# Designing a minibinder against flavin reductase

The target is flavin reductase from Acidimicrobiia bacterium.

Target sequence: MIHDDHPFKDAPADRDPVRQFRGRLAAPVTVVTAGEEGSEAALTVSSLMVAEGEPSSVIALIGTNTDLWEAIESSRRFVVHILDTSQRDDADTFAGIRPRPGGVFAGVAVEHTEWGPVLSDSANRVFCSLASSIELPFHHLVEGEIMKVEVADLDDPALYFRGDYRRLGPRP

Starting binder sequence: MFKYVATKQFDDGDIYRATLSREEIEELGNDELIKLADEVDENSSDYVDKDSILETDDYKIRVWKIKDEQ

Predicted complex (target, then binder):
């Protein structure tokens, strides 16, 4: 979660143990995209799961009051992309950490589809229809029905662990 | 006219972000932030594609320089 306050004058008094636990949950690094051409939105999402079924589903936490949520709510469609470690700068940009002149999509290869913008350089992706959502204090718990799946080789997936991007190490 | 985007990220994944003028950085008096702002000023002409980074055991600070456009 990104906080817009004055972090460099006073440190927060306490570190929330729930946030420390969340950071220890090593997680995938994905980018969720939605919206029509001219109104595209994207966010980096690490709180994401797949639930197998008929239909199979994506379960994700999407921040409230974000352009991505508005785009998903309006279009009822979104795309989930798995990122590899070479895409750390894009992950930071879509997380709102790294500034990018020209907007978050500047210089990113995008194909516009009925499901929303597709990141051409992220070949492992699922195309979803919004099935349900539950509003939480800072997120929407989003269920998306998987309508289409594209998979390719993925040798070096990015992992998110304790606020940092990590590389998948060799087998123990 | 330039501004600085600064983040302070803790090992639990919480990130604090601010957009600051040089004057605001100096007024805060944070030596780590001042050092990082100096580094990005020295390493960049007008726009910063690179950040300056300081990592400790407890947190990571990053600073980018951006043009203040509306």
């Amino acid at each position: 979660m990104i906080h817009d306050d004055h972090p460099f004058k006073d440190a927060p008094a306490d570190r929330d143990p729930v946030r420390q636990f969340r950071g220890r949950l090593a997680a995938p690094v994905t980018v969720v995209t939605a919206g029509e051409e001219g109104s595209e939105a994207a966010l980096t999402v690490s709180s994401l799961m797949v639930a197998e079924g008929e239909p199979s589903s994506v379960i994700a936490l999407i921040g409230t009051n974000t352009d991505l949520w508005e785009a998903i709510e309006s279009s009822r469609r979104f795309v989930v992309h798995i990122l590899d470690t070479s895409q750390r700068d894009d992950a930071d940009t879509f997380a709102g950490i790294r500034p990018r002149p020209g907007g978050v999509f500047a210089g990113v290869a995008v194909e516009h589809t009925e499901w929303g913008p597709v990141l051409s350089d992220s070949a492992n992706r699922v195309f979803c229809s919004l099935a349900s959502s539950i509003e939480l204090p800072f997120h929407h718990l989003v269920e998306g029905e998987i309508m289409k799946v594209e998979v390719a080789d993925l040798d070096d997936p990015a992992l998110y662990f304790r606020g940092d991007y990590r590389r998948l190490g060799p087998r123990p | 006219m330039f501004k600085y985007v600064a983040t302070k990220q803790f090992d639990d994944g919480d990130i604090y972000r601010a957009t600051l003028s040089r004057e605001e950085i100096e007024e805060l008096g944070n030596d780590e932030l001042i050092k990082l702002a100096d580094e990005v000023d020295e390493n960049s002409s007008d726009y910063v594609d690179k950040d300056s980074i300081l990592e400790t055991d407890d947190y990571k600070i990053r600073v980018w320089k951006i043009k203040d456009e509306q």

All structures and outcomes here are computed predictions, not experimental measurements.

## The binder's sheet and target F8, I97 and G163

Under the I15T and D51P variant, interaction with the target is predicted to be favoured. Binder T15 still rests against target I97 but lacks the backbone hydrogen bonds that I15 makes with target M1 and H3. Binder P51 only grazes target R98. These contacts do not explain the gain. Both mutations carry forward.

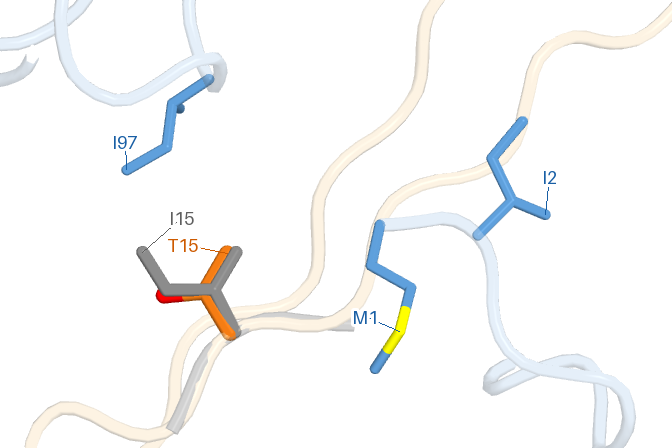
I15T beside target M1, I2 and I97, with the old side chain gray, the new one orange and target residues blue. Throughout, dashed lines are the polar contacts of just the one model drawn; the discussion ignores those that don't recur across predictions.

Against the target, Y16F with L33F and R62E makes for a far worse predicted binder, with no reliable pose. In the running best, Y16 lies against target H3 and P7, L33 meets target F8, and R62 pairs with target D92. Reversing the charge at binder position 62 could cause repulsion, though no mutation is tested alone.

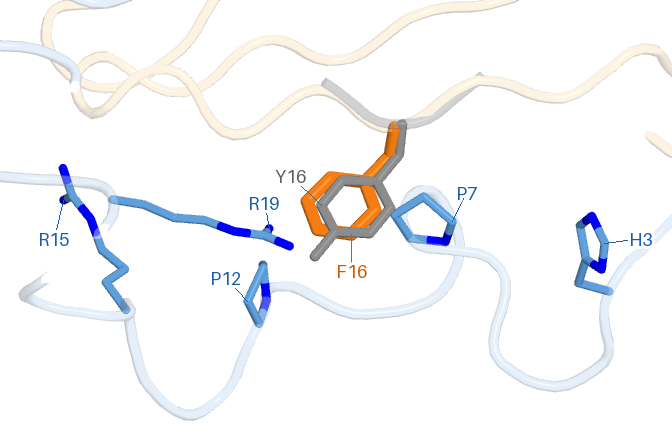
Y16F with target H3, P7, P12, R15 and R19.

Our model estimates that T7A, F10Y and Y16E together boost binding. Binder A7 largely withdraws from target I97, Y10 stays against target R15, and E16 gives up packing with target H3 and P7. Binder R17 gains packing and a hydrogen bond to the backbone of target I97, so smaller side chains may let the sheet settle differently. All three mutations stay.

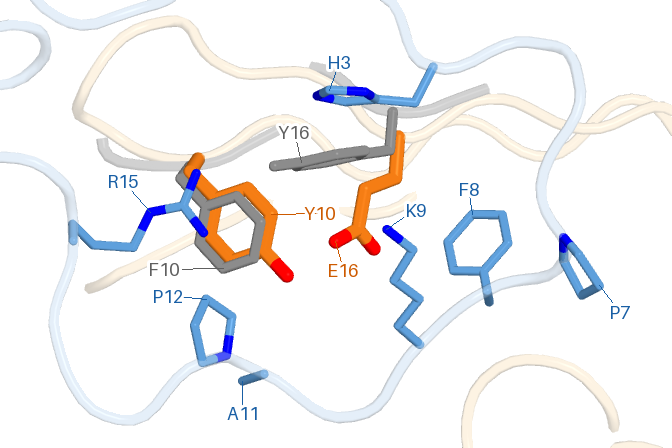
F10Y and Y16E near target H3, P7, F8, K9 and R15.

Assessed with G13M, E16W, D49Y and W64F, the candidate falls far below the running best in the model and cannot be placed with confidence. Binder G13 lies close to target Y160, R162 and G163, where methionine may not fit. Shrinking binder W64 could also weaken its packing across target I97, R98 and P99.

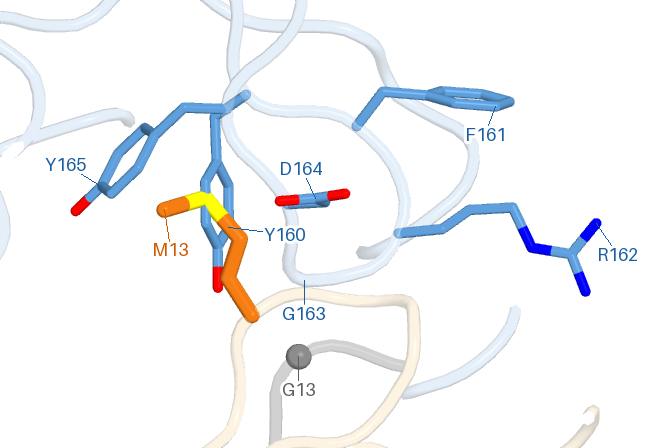
G13M laid onto the earlier design's pose, beside target Y160 through Y165.

In terms of predicted binding, Q9T is an improvement over the running best, and it is kept. Binder T9 still contacts target G163 but loses the glutamine's hydrogen bond to that backbone. Elsewhere, binder V48 leaves target P99, while binder Y47 bonds to the P99 backbone and meets target P101. The shorter side chain may allow a better overall fit.

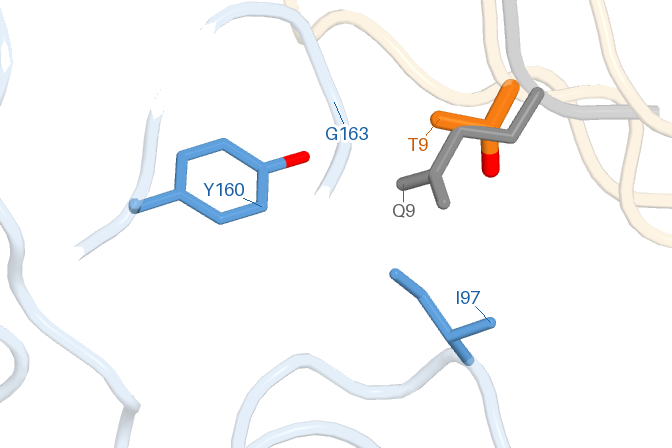
Q9T with target I97, Y160 and G163.

## The target's arginines and G96–P99 loop

If V5M, Y10Q, D14E and E27F are applied, binding is expected to go down. Binder D14 forms salt bridges with target R15, R19 and R22, whereas E14 keeps only the last. Binder Q10 also loses the tyrosine's contact with target R15. Binder M5 stays on target P99 and F27 reaches target I2, apparently without making up for the losses.

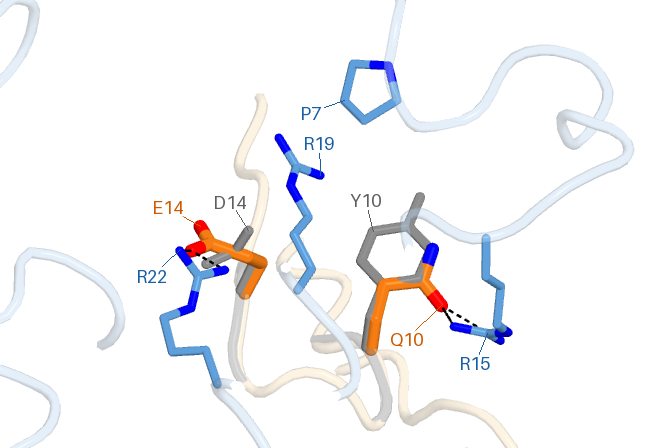
D14E and Y10Q with target P7, R15, R19 and R22.

Under the Y59R variant, the modelled interaction is essentially unaffected. Binder Y59 only brushes target P12 and the arginine finds no lasting partner, which suggests a peripheral position. Tyrosine stays.

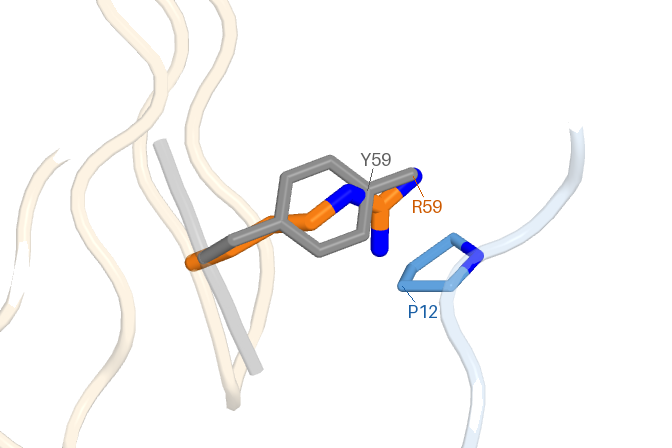
Y59R near target P12.

Against the target, R17I makes for a roughly unchanged binder in the prediction. Isoleucine still meets target I97 but cannot make the arginine's hydrogen bonds to the backbone of target G96 and I97. Those bonds may add little, or nonpolar packing may compensate. The running best keeps R17.

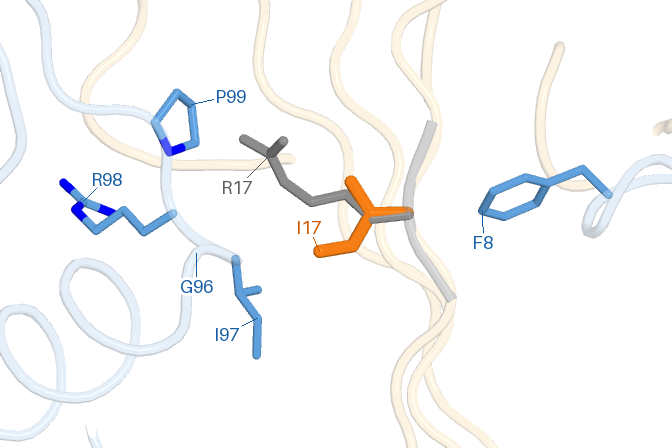
R17I beside target F8 and G96 through P99.

Our model estimates that D12T, D49E, L54F and D58E boost binding, and all four carry forward. Binder T12 remains against target R19 and Q20. Binder positions 12 and 14 lose their salt bridges to target R15, while E58 gains one. Binder E49 still pairs with target R98, and F54 has no stable contact. Spreading out the acids may ease crowding of negative charge, but no single mutation can take the credit.

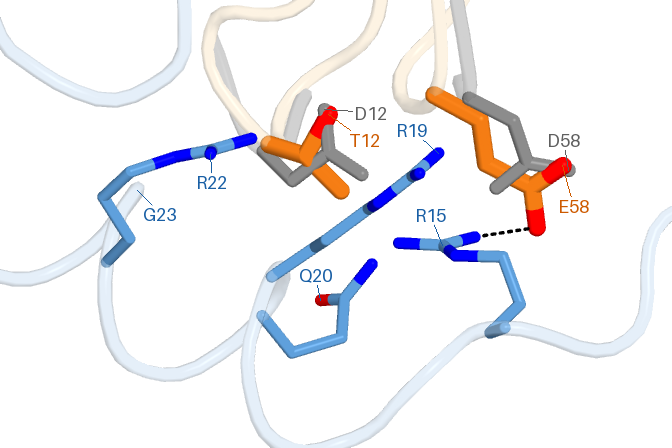
D12T and D58E with target R15, R19, Q20, R22 and G23.

Assessed with T12D and E16Q, the candidate is predicted to underperform the running best. Binder D12 regains its salt bridge to target R15, and Q16 settles against target P7. However, binder D14 loses its bridge to target R22, as does binder E49 to target R98. Restoring one ion pair may come at the cost of others.

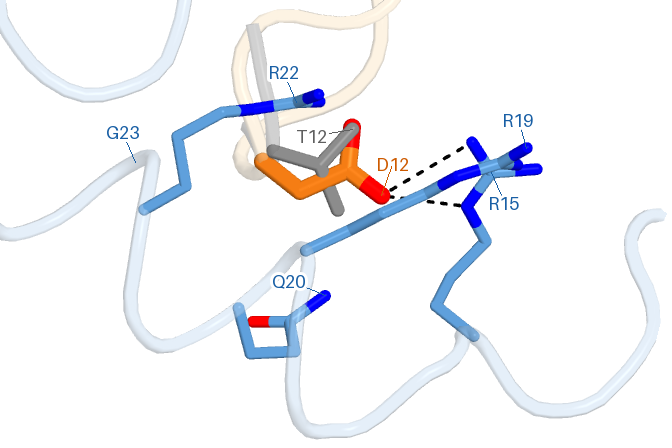
T12D with target R15, R19, Q20, R22 and G23.

In terms of computed binding, D14E with R17T and R62K is a step backward. Binder E14 keeps its bridges to target R19 and R22 but approaches the target's own D14, a possible source of repulsion. Binder T17 loses the arginine's hold on target G96 and I97, while K62 still pairs with target D92.

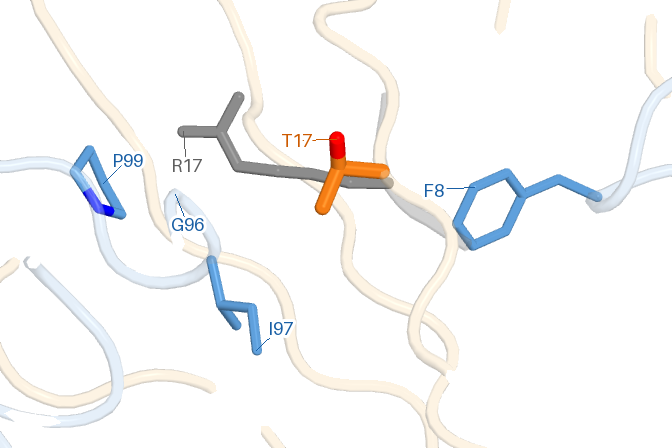
R17T with target F8, G96, I97 and P99.

If R17K and E49M are applied, predicted binding goes down. Binder K17 holds target G96 but not I97, uncharged M49 loses the salt bridge to target R98, and Y47 loses its bond to target P99. Since binder position 17 tolerates isoleucine, the lost acid is a plausible cause, though it is not isolated.

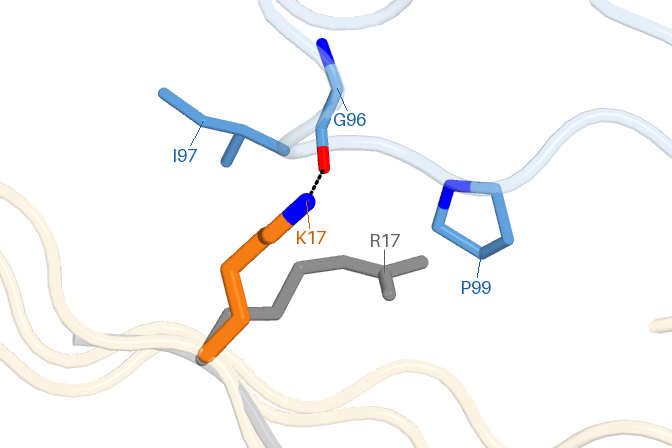
R17K with target G96, I97 and P99.

Under the D14Y, T15V, A18D and N30R variant, interaction is predicted to be disfavoured. Binder Y14 leans on target R19 but forfeits the salt bridges to target R19 and R22. Binder V15 and R30 preserve the earlier contacts, and D18 adds a hydrogen bond to target H6. The missing charge at binder position 14 may outweigh that addition.

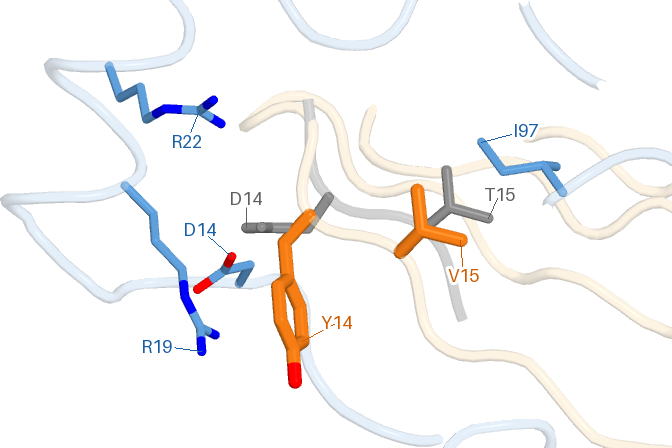
Binder D14Y and T15V with target D14, R19, R22 and I97.

## Packing around target F8 and G163

Against the target, L28M with L33F makes for a far worse modelled binder. Binder M28 keeps target H6 and reaches target F8, but F33 loses the leucine's contact with that ring, and binder N30 loses its bond to the F8 backbone. Bonds to target R98 and P99 also disappear. Both candidates carrying L33F fall sharply, suggesting that the bulkier ring fits poorly.

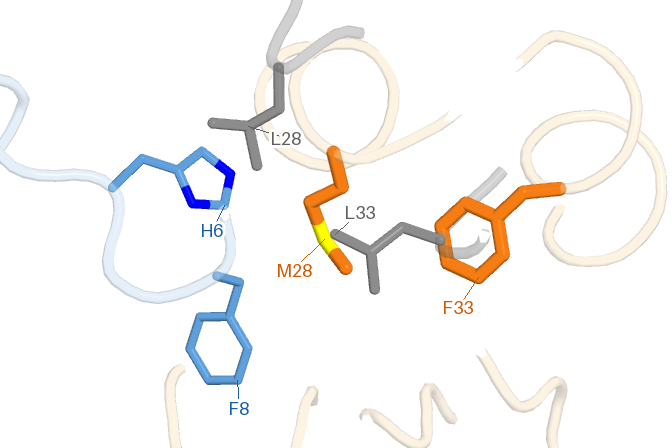
L28M and L33F near target H6 and F8, with the old binder laid onto the new pose.

Our model estimates that A7L greatly diminishes binding, leaving no dependable pose. Binder A7 makes only light contact with target F8 and I97, but light contact need not mean spare room. The site accommodates threonine and alanine, so leucine is probably too large.

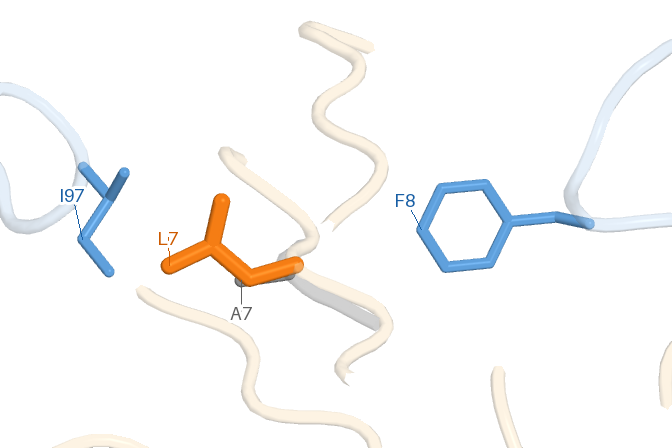
A7L with target F8 and I97.

Assessed with T9I, the candidate is predicted to underperform the running best by a wide margin. Binder I9 still meets target G163, but hydrogen bonds vanish from binder D11 to target Q20, binder G13 to target Y160, and binder K60 to target G163. Threonine beats both glutamine and isoleucine, so this site seems to prefer a side chain that is both small and polar.

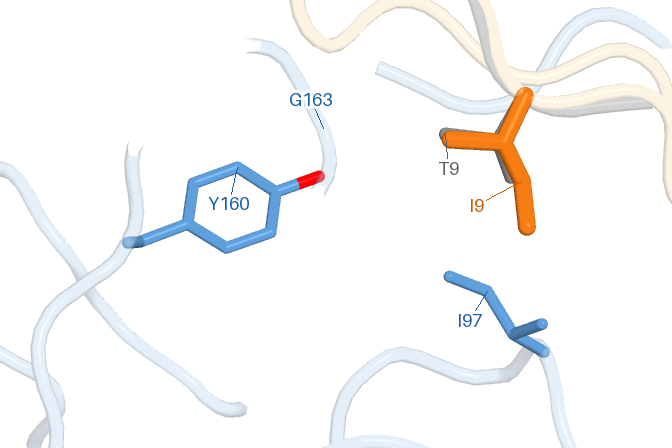
T9I with target I97, Y160 and G163.

In terms of predicted binding, K8P with E16R and N30Q is a large step backward, with no trustworthy pose. In the running best, K8 lies against target F8 and N30 bonds to its backbone. Proline could distort the binder's first strand, and arginine adds positive charge against an arginine-rich site, but these effects cannot be separated.

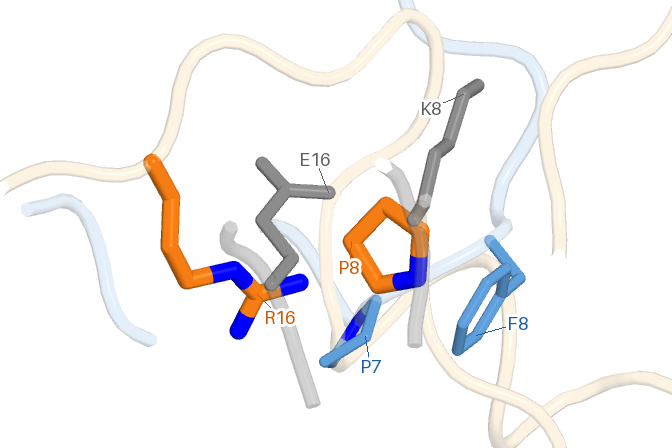
E16R and K8P laid onto the earlier design's pose, near target P7 and F8.

## The whole interface

The best design is the candidate that adds D12T, D49E, L54F and D58E to the retained T7A, Q9T, F10Y, I15T, Y16E and D51P. It is predicted to bind far better than the start, with a confidently modelled interface.

Final binder sequence: MFKYVAAKTYDTGDTERATLSREEIEELGNDELIKLADEVDENSSDYVEKPSIFETDEYKIRVWKIKDEQ

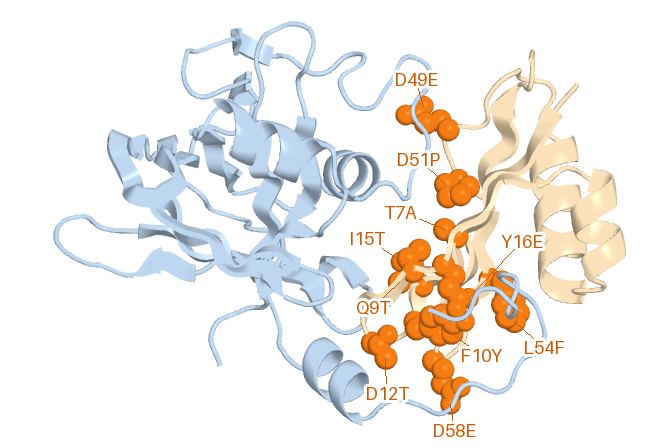
The final complex, with the target pale blue, the binder pale orange and side chains that differ from the start as orange spheres.

The predictions favour carefully placed charges: binder D14 against target R19 and R22, binder D11 and E58 against target R15, and binder E49 against target R98. The binder's basic K60 and R62 pair with target D164 and D92, respectively.

They also favour snug packing. Binder A6, K8, L33 and I61 surround target F8, with binder N30 bonding to its backbone, while the binder's nonpolar and aromatic V5, Y47, W64 and I66 cover the target loop from I97 to P101.

The clearest preferences are for small side chains on the binder's first strand: alanine over leucine at 7, and threonine over glutamine or isoleucine at 9. Binder position 17 accepts arginine or isoleucine, and 59 tyrosine or arginine. With less certainty, because the mutations come in groups, the predictions argue against enlarging binder G13 or L33, replacing D14, restoring an acid at 12, removing the acid at 49 or reversing the charge at 62.